Biochemist: A glutamate juts from a helix beside the strands of our site on heat shock protein 15, from a Gammaproteobacteria bacterium. We start with this target and a 73-residue minibinder.

Target: MRIDRWLWCARFFKSRSAAAEAVRGGHVRVNGQRVKPAHAVKIGDALRCTYAHGNERDVAIVGLPKRRGPPAEAAACYVESAESIERRRRAAEERSARTSFAPPTSGRPDKRTRRLLLKARQRGPLSEP

Starting binder: HFEMLSGKLVPLFREGRRRSMAYIAEYRRGGEERVAYVEAVVDDRIRFNRFSPDAPPAVIEELKRRFRERFRQ

Computed backbone of the complex, before any changes:
Amino acid sequence: MRIDRWLWCARFFKSRSAAAEAVRGGHVRVNGQRVKPAHAVKIGDALRCTYAHGNERDVAIVGLPKRRGPPAEAAACYVESAESIERRRRAAEERSARTSFAPPTSGRPDKRTRRLLLKARQRGPLSEP
Amino acid sequence: HFEMLSGKLVPLFREGRRRSMAYIAEYRRGGEERVAYVEAVVDDRIRFNRFSPDAPPAVIEELKRRFRERFRQ
Repeated sequence: MRIDRWLWCARFFKSRSAAAEAVRGGHVRVNGQRVKPAHAVKIGDALRCTYAHGNERDVAIVGLPKRRGPPAEAAACYVESAESIERRRRAAEERSARTSFAPPTSGRPDKRTRRLLLKARQRGPLSEP
Repeated sequence: HFEMLSGKLVPLFREGRRRSMAYIAEYRRGGEERVAYVEAVVDDRIRFNRFSPDAPPAVIEELKRRFRERFRQ
């Protein structure tokens, strides 16, 4: 099974082309090595995935999904280290704590609207979300 | 009531002396082949955190035994 398909079926990426781009870009390593999107994976392979925002996930393959199913099916195909999960969770909580001191609103802008607002504000060299 | 077929110790994460590892194995039960795992954090001790939810307890205990055996060499 190709790694780009596996990553998509396991819900690491929202599309197969996004998975293939991440593999080509060196953001996915198999057993410590860069691979091509067509690389065949097997049960027991160790994956390291680097996402946007610098988040990393360390997982081992324990299943080869035949389709991109619901999240529970996807989660059954890998095991993530407890430490990797905890580090990601802590980092996300720190980001949320910084941004969530403002009360949540029911009218939170969608991704497109937020991008337009950020663009209008950030004509200078600065910024982070 | 089960037969272990194969197994492999897989490193998942290392930070200094602390390691996260999984033992991943194939076993046969009722004529069907299945996959099970255990995951542990290792520093001065082995602490098992996660297990295949659908595997019989006897399979999980055998995976823990094999984890310890392979880790100590």

How do they meet?

Structural biologist: The binder's strands cover a nonpolar patch including the target's Ile43, Ala60, Val62 and Val79, and reach that glutamate, Glu83. Every structure and binding effect here is computed, with no binder made or tested. Each variant faces the reference, our best design so far.

Biochemist: Take binder Arg18 to Lys, Ile24 to Gln and Glu39 to Tyr. The old residues contact the target's Glu83, Val62 and Ser81, respectively. Is that an upgrade?

Structural biologist: No, a large predicted downgrade. The binder sits differently: Lys18 loses the salt bridge to Glu83, Gln24 meets target Ile43, and Tyr39 meets target Val79. Polar glutamine may suit that nonpolar patch poorly, but the changes can't be separated.

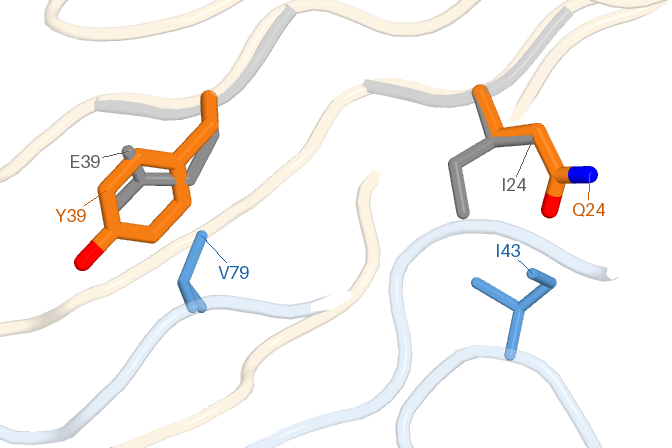
Ile24 to Gln and Glu39 to Tyr near Ile43 and Val79, with the old binder overlaid on the new pose, old side chains gray, new ones orange and target residues blue. Here and below, any dashes link polar atoms that lie close in one sampled model; the text counts only contacts that most of the models share.

Biochemist: Does Ile24 to Leu alone, on the second strand against target Val62, bind more tightly?

Structural biologist: No, predicted binding is far weaker, and the binder has no reliable placement. Leucine is equally greasy, so shape probably matters: isoleucine branches at the beta carbon, which suits a strand.

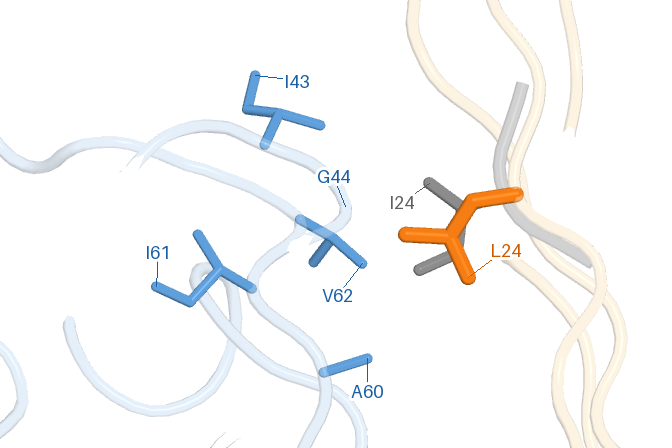
Ile24 to Leu beside the target's Ile43, Gly44 and Val62.

Biochemist: Now Ile24 to Val, again at target Val62, with Phe51 to Arg, which has no lasting contact. Does the modelled complex tighten or loosen?

Structural biologist: It tightens, and this becomes the reference. Val24 touches target Gly44 as well as Val62, and binder Val10 gains target Ala60. A smaller beta-branched residue may let the surfaces settle closer, although Arg51, still off the interface, could contribute.

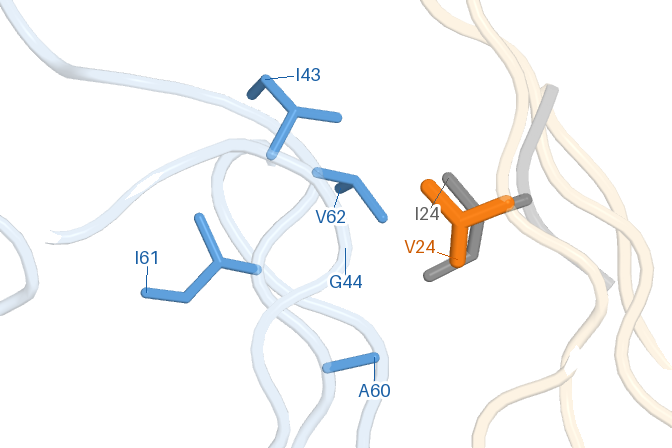
Ile24 to Val among the target's Gly44, Ala60 and Val62.

Biochemist: What about Lys8 to Ser, Val24 to Trp and Val35 to Phe? Lys8 lies near the target's like-charged Lys42, and the valines cover its Ile43, Gly44 and Val62. Does binding improve?

Structural biologist: No, it is predicted to be much worse, with no trustworthy arrangement. The aromatic rings probably crowd a snug patch, outweighing any relief of charge repulsion.

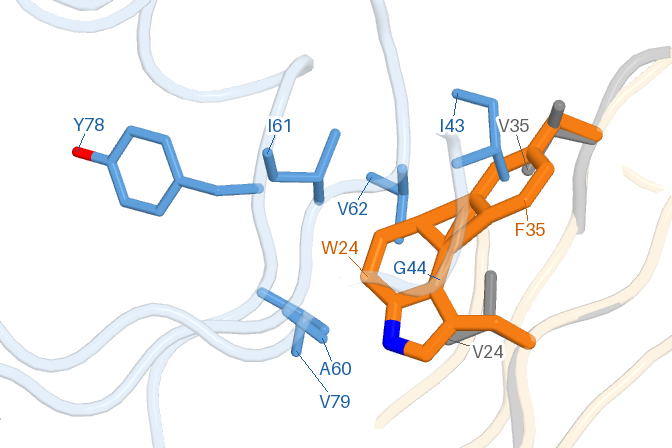
Val24 to Trp and Val35 to Phe, overlaid on the earlier pose near target Ile43, Gly44 and Val62.

Biochemist: Is Ala22 to Arg with Val35 to Ala an upgrade? Ala22 grazes target Val79, while Val35, on the third strand, rests against target Ile43 and Val62.

Structural biologist: No, a steep downgrade in the prediction, and the docking becomes uncertain. Alanine could leave a hollow, or arginine could force charge into a nonpolar spot.

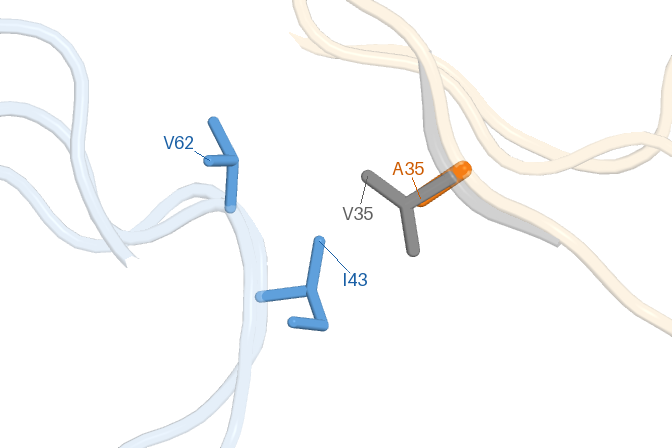
Val35 to Ala, overlaid on the earlier pose beside target Ile43 and Val62.

Biochemist: Asp54 sits in a loop clear of the target. Does Asp54 to Asn bind more tightly?

Structural biologist: No, predicted binding is essentially unchanged. Asn54 stays clear too, so its charge presumably matters little, although binder Glu15 is no longer close to the target's like-charged Glu83.

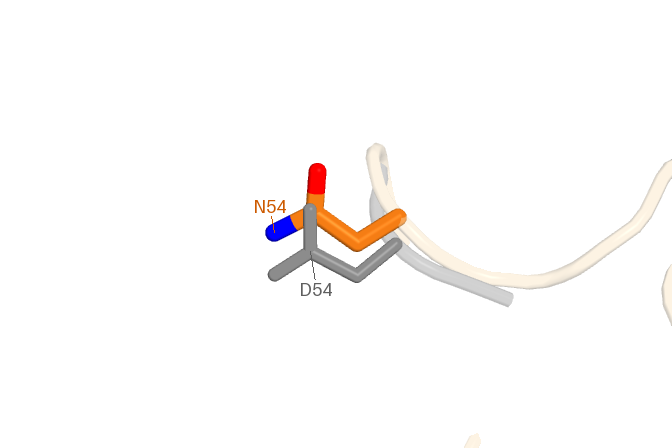
Asp54 to Asn, with no target residue near enough to draw.

Biochemist: Leu12, on the first strand, lies against target Val59, Ala60 and Ser81. Does Leu12 to Ile tighten or loosen things?

Structural biologist: Neither, the modelled complex holds about as well. Ile12 keeps those partners, and both it and binder Phe13 reach target Asp58. This spot seems less particular about shape than position 24.

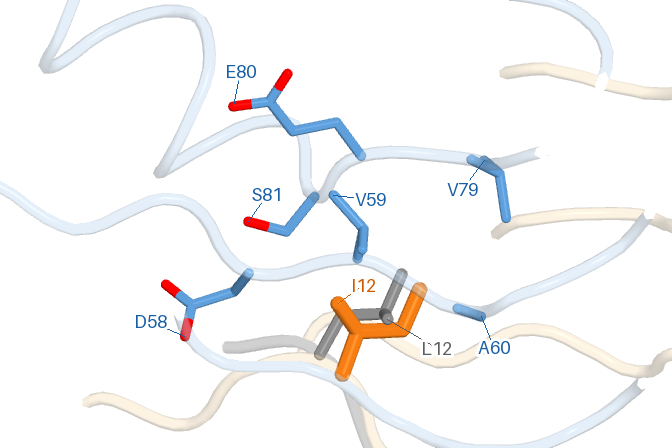
Leu12 to Ile against the target's Asp58, Val59, Ala60 and Ser81.

Biochemist: Do Phe13 to Met and Ser20 to Thr help? Phe13 leans on target Glu83 and Arg87, and Ser20 brushes target Ser81 and Ala82.

Structural biologist: No, the model has it binding worse. Met13 touches target Glu83 and Ser84, while Thr20 touches Ser81 and hydrogen-bonds to Glu83. Binder Glu39 loses target Val79, so the new hydrogen bond may come at the expense of neighboring packing.

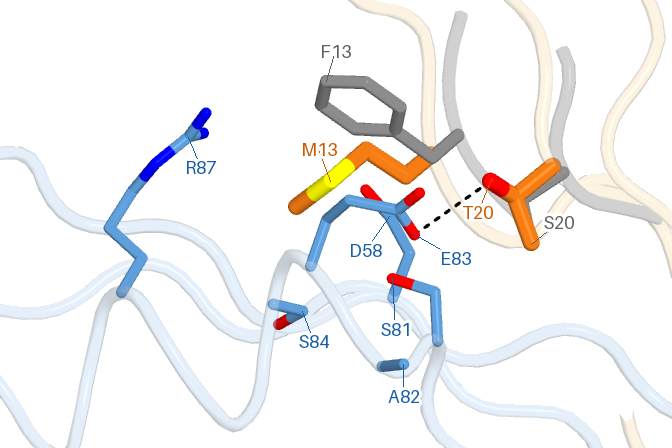
Phe13 to Met and Ser20 to Thr near target Ser81, Glu83, Ser84 and Arg87.

Biochemist: Consider Arg18 to Lys, Val35 to Ser and Tyr37 to Leu. Arg18 pairs with target Glu83, and the others cover target Ile43, Val62 and Val79. An upgrade?

Structural biologist: No, a major predicted downgrade, without a dependable binding position. Shrinking both third-strand residues probably strips cover from the nonpolar patch, though neither is tested alone.

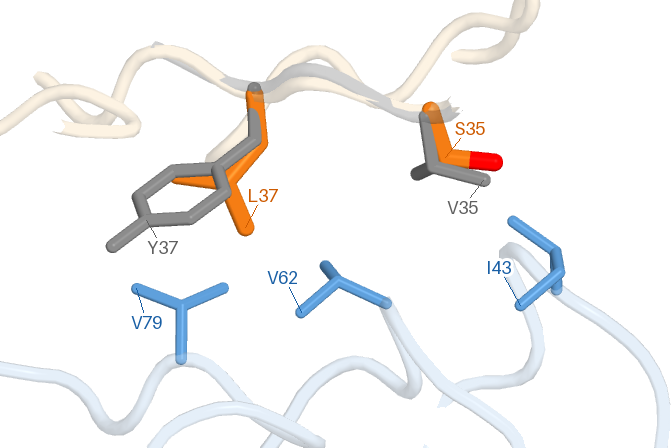
Tyr37 to Leu and Val35 to Ser, overlaid on the earlier pose near target Ile43, Val62 and Val79.

Biochemist: Phe13 contacts target Glu83 and Arg87, and Glu26 only skims target Ile43. Does Phe13 to Lys with Glu26 to Ala bind more tightly?

Structural biologist: No, computed binding is far weaker. Lys13 forms salt bridges with target Glu56 and Asp58 but approaches its positive Arg48, and Ala26 makes no lasting contact. Those contacts don't explain so large a drop.

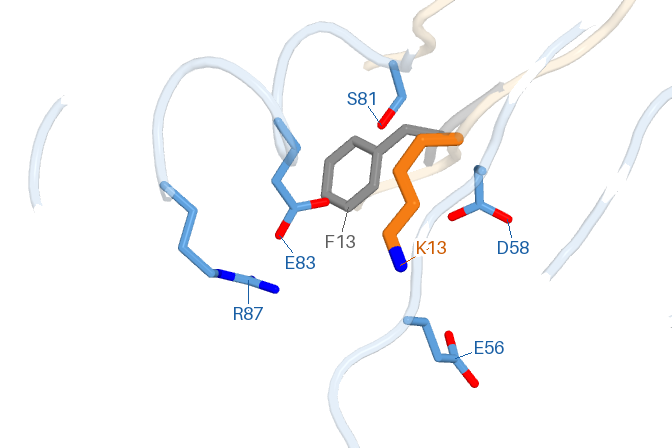
Phe13 to Lys near the target's Glu56, Asp58, Glu83 and Arg87.

Biochemist: Does Leu12 to Met, at target Val59, Ala60 and Ser81, tighten or loosen the complex?

Structural biologist: It tightens in the model, so Met12 joins the reference. Its partners are the same, while binder Ser20 now rests against Ser81. Flexible methionine may ease the fit of its neighbors.

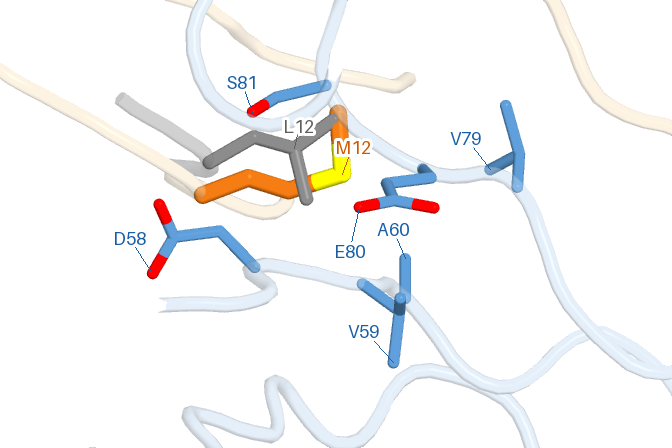
Leu12 to Met against the target's Val59, Ala60 and Ser81.

Biochemist: Then Met12 to Leu, Glu39 to Tyr and Asp43 to Glu. Met12 covers that same spot, Glu39 touches target Val79, and the binder's Asp43 is in a noncontacting loop. Better binding?

Structural biologist: Yes, predicted binding goes up, and all three carry forward. The binder shifts, and Tyr39 spreads over target Val79, Ser81 and Ala82, hydrogen-bonding to the Ala82 backbone. Leu12 keeps its partners and binder Glu43 has none, while Lys8 leaves target Gly44 and Ser20 leaves Ser81. The broad ring is a plausible cause, though not isolated.

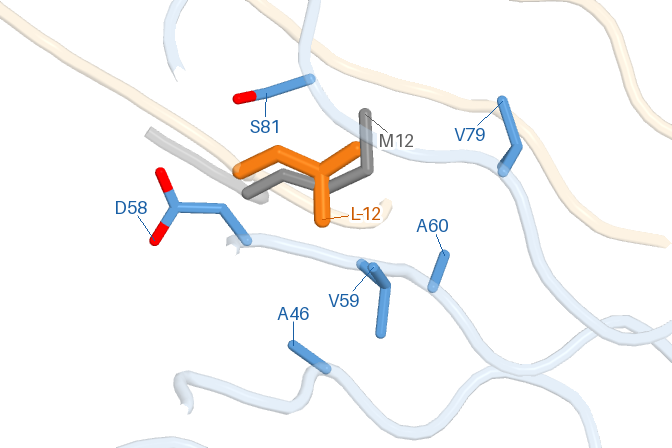
Met12 to Leu beside the target's Val59, Ala60 and Ser81.

Biochemist: Phe13 now leans only on target Glu83. Is Phe13 to Lys by itself an upgrade?

Structural biologist: No, more of a predicted sidegrade. Lys13 touches Glu83 and pairs with target Glu56, but nears its Arg48 and Arg87, while binder Glu15 nears Glu83. Attraction and repulsion may cancel. The earlier drop could therefore reflect Glu26 to Ala or the different reference.

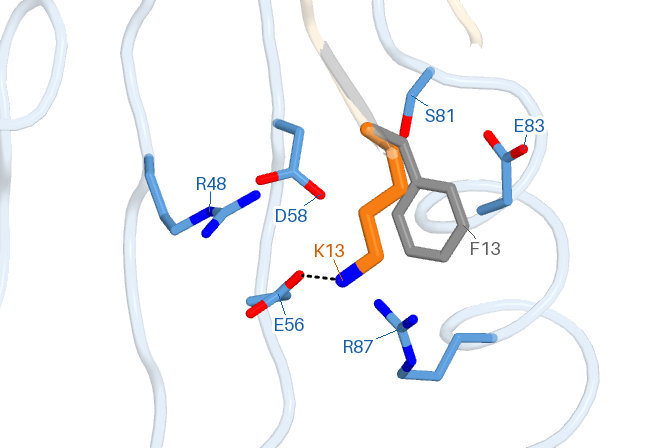
Phe13 to Lys among the target's Arg48, Glu56, Glu83 and Arg87.

Biochemist: Take Arg18 to Thr, Ser20 to Lys and Ala22 to Trp. The first two bond to target Glu83, and Ala22 grazes target Val79. Tighter binding?

Structural biologist: No, much weaker in the prediction. Lys20 takes over the salt bridge, and Trp22 spans target Val59, Ala60 and Val79 through Ser81. The binder shifts, and Lys8 pairs with target Asp45, but Leu12 loses Val59 and Ala60, and Tyr37 loses target Val62. Tryptophan probably wedges existing contacts apart.

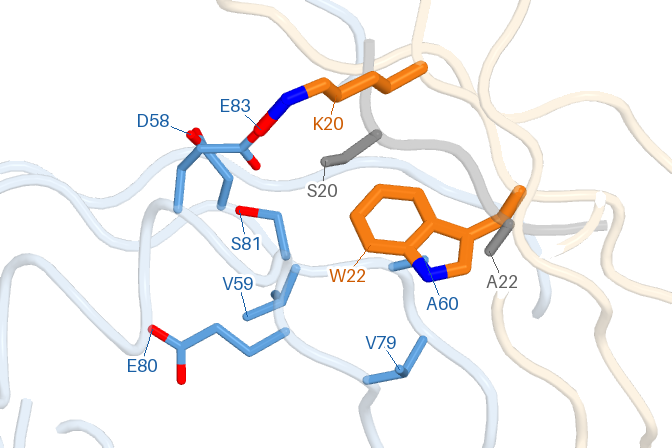
Ala22 to Trp and Ser20 to Lys near target Val59, Ala60, Val79 and Glu83.

Biochemist: Tyr39 covers target Val79, Ser81 and Ala82, and Arg50, on the fourth strand, hydrogen-bonds to the target's Glu80 backbone. Do Tyr39 to Glu and Arg50 to Gln tighten or loosen the complex?

Structural biologist: They loosen it in the model. Both backbone bonds survive, Gln50 touches Val79, and binder Asn49 reaches Ala82. However, position 39 stops packing against Ala82, and binder Ser20 loses its bond to target Glu83. That fits a useful tyrosine ring, though losing arginine may also matter.

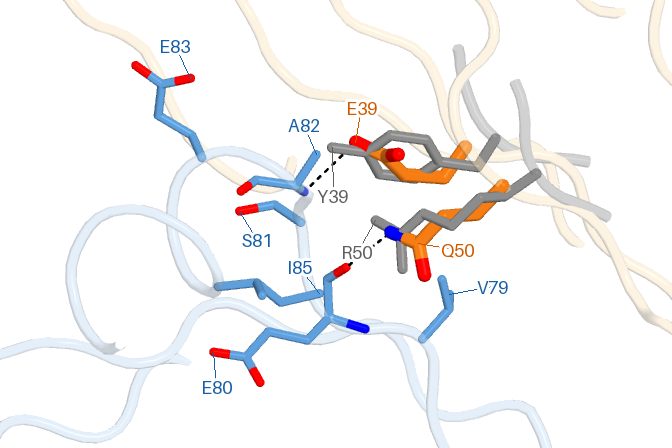
Tyr39 to Glu and Arg50 to Gln along the target's Val79, Glu80, Ser81 and Ala82.

Biochemist: Arg18 makes the salt bridge to target Glu83. Does Arg18 to Gln improve binding?

Structural biologist: No, predicted binding stays about the same. Gln18 has no persistent partner, and binder Lys8 moves away from target Lys42. The bridge appears dispensable, perhaps because water competes for those charges.

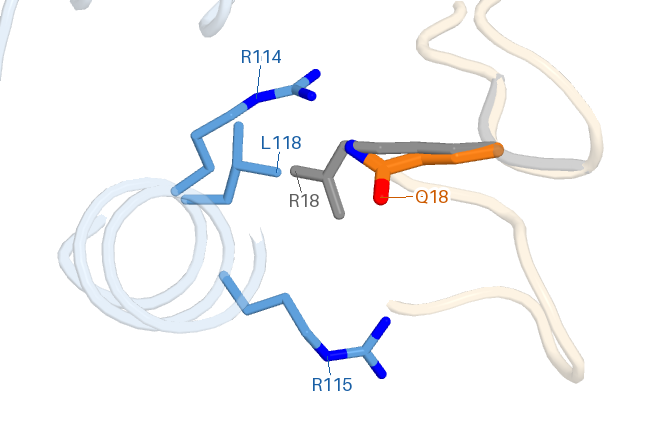
Arg18 to Gln, with the old binder overlaid on the new pose, near target Arg114, Arg115 and Leu118.

Biochemist: Are Pro11 to Leu, Ala22 to Thr and Tyr37 to Phe an upgrade? Pro11 skims target Ala46, Ala22 skims target Val79, and Tyr37 covers target Val62 and Val79.

Structural biologist: No, a sidegrade by prediction. Leu11 makes no lasting contact, Thr22 rests on Val79, and Phe37 keeps both partners, while binder Val10 loses target Gly44 and Ala60. The ring at 37 seems to suffice without its hydroxyl.

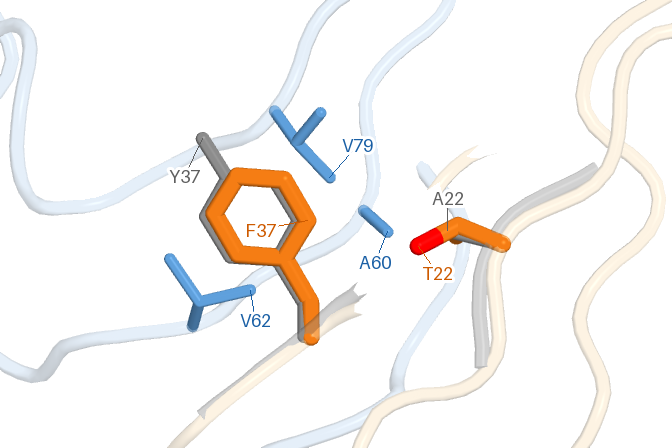
Tyr37 to Phe and Ala22 to Thr beside target Ala60, Val62 and Val79.

Biochemist: Which design is best overall?

Structural biologist: The reference carrying Ile24 to Val, Glu39 to Tyr, Asp43 to Glu and Phe51 to Arg. It is predicted to bind far better than the start, with a confidently modelled interface.

Final binder: HFEMLSGKLVPLFREGRRRSMAYVAEYRRGGEERVAYVYAVVEDRIRFNRRSPDAPPAVIEELKRRFRERFRQ

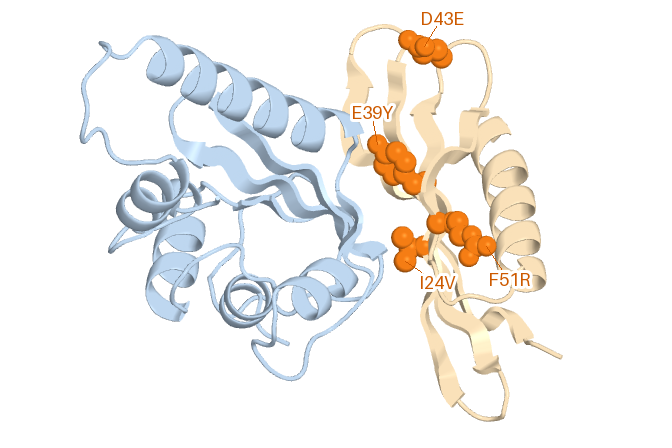
The whole final complex, with the target pale blue, the binder pale orange and side chains that differ from the start as orange spheres.

Biochemist: So what does this target want?

Structural biologist: The predictions favor closely fitted nonpolar side chains along the binder's strands. Valines at 24 and 35 cover the target's Ile43, Gly44 and Val62, with binder Val10 alongside. Position 12 takes leucine, isoleucine or methionine over target Val59 and Ala60. An aromatic ring at 37 spans target Val62 and Val79, and Tyr39 with Arg50 suits the stretch from Val79 to Ala82, where both bond to the target's backbone.

Around the target's Glu83 there is more freedom: the best design keeps Ser20, but Lys13 and Gln18 are each tolerated. The predictions argue against leucine at 24 and, less directly because the changes came in groups, against polar or bulky residues there, replacing Val35, leucine at 37, or large residues at 22. In these models, a new salt bridge does not make up for disturbed packing.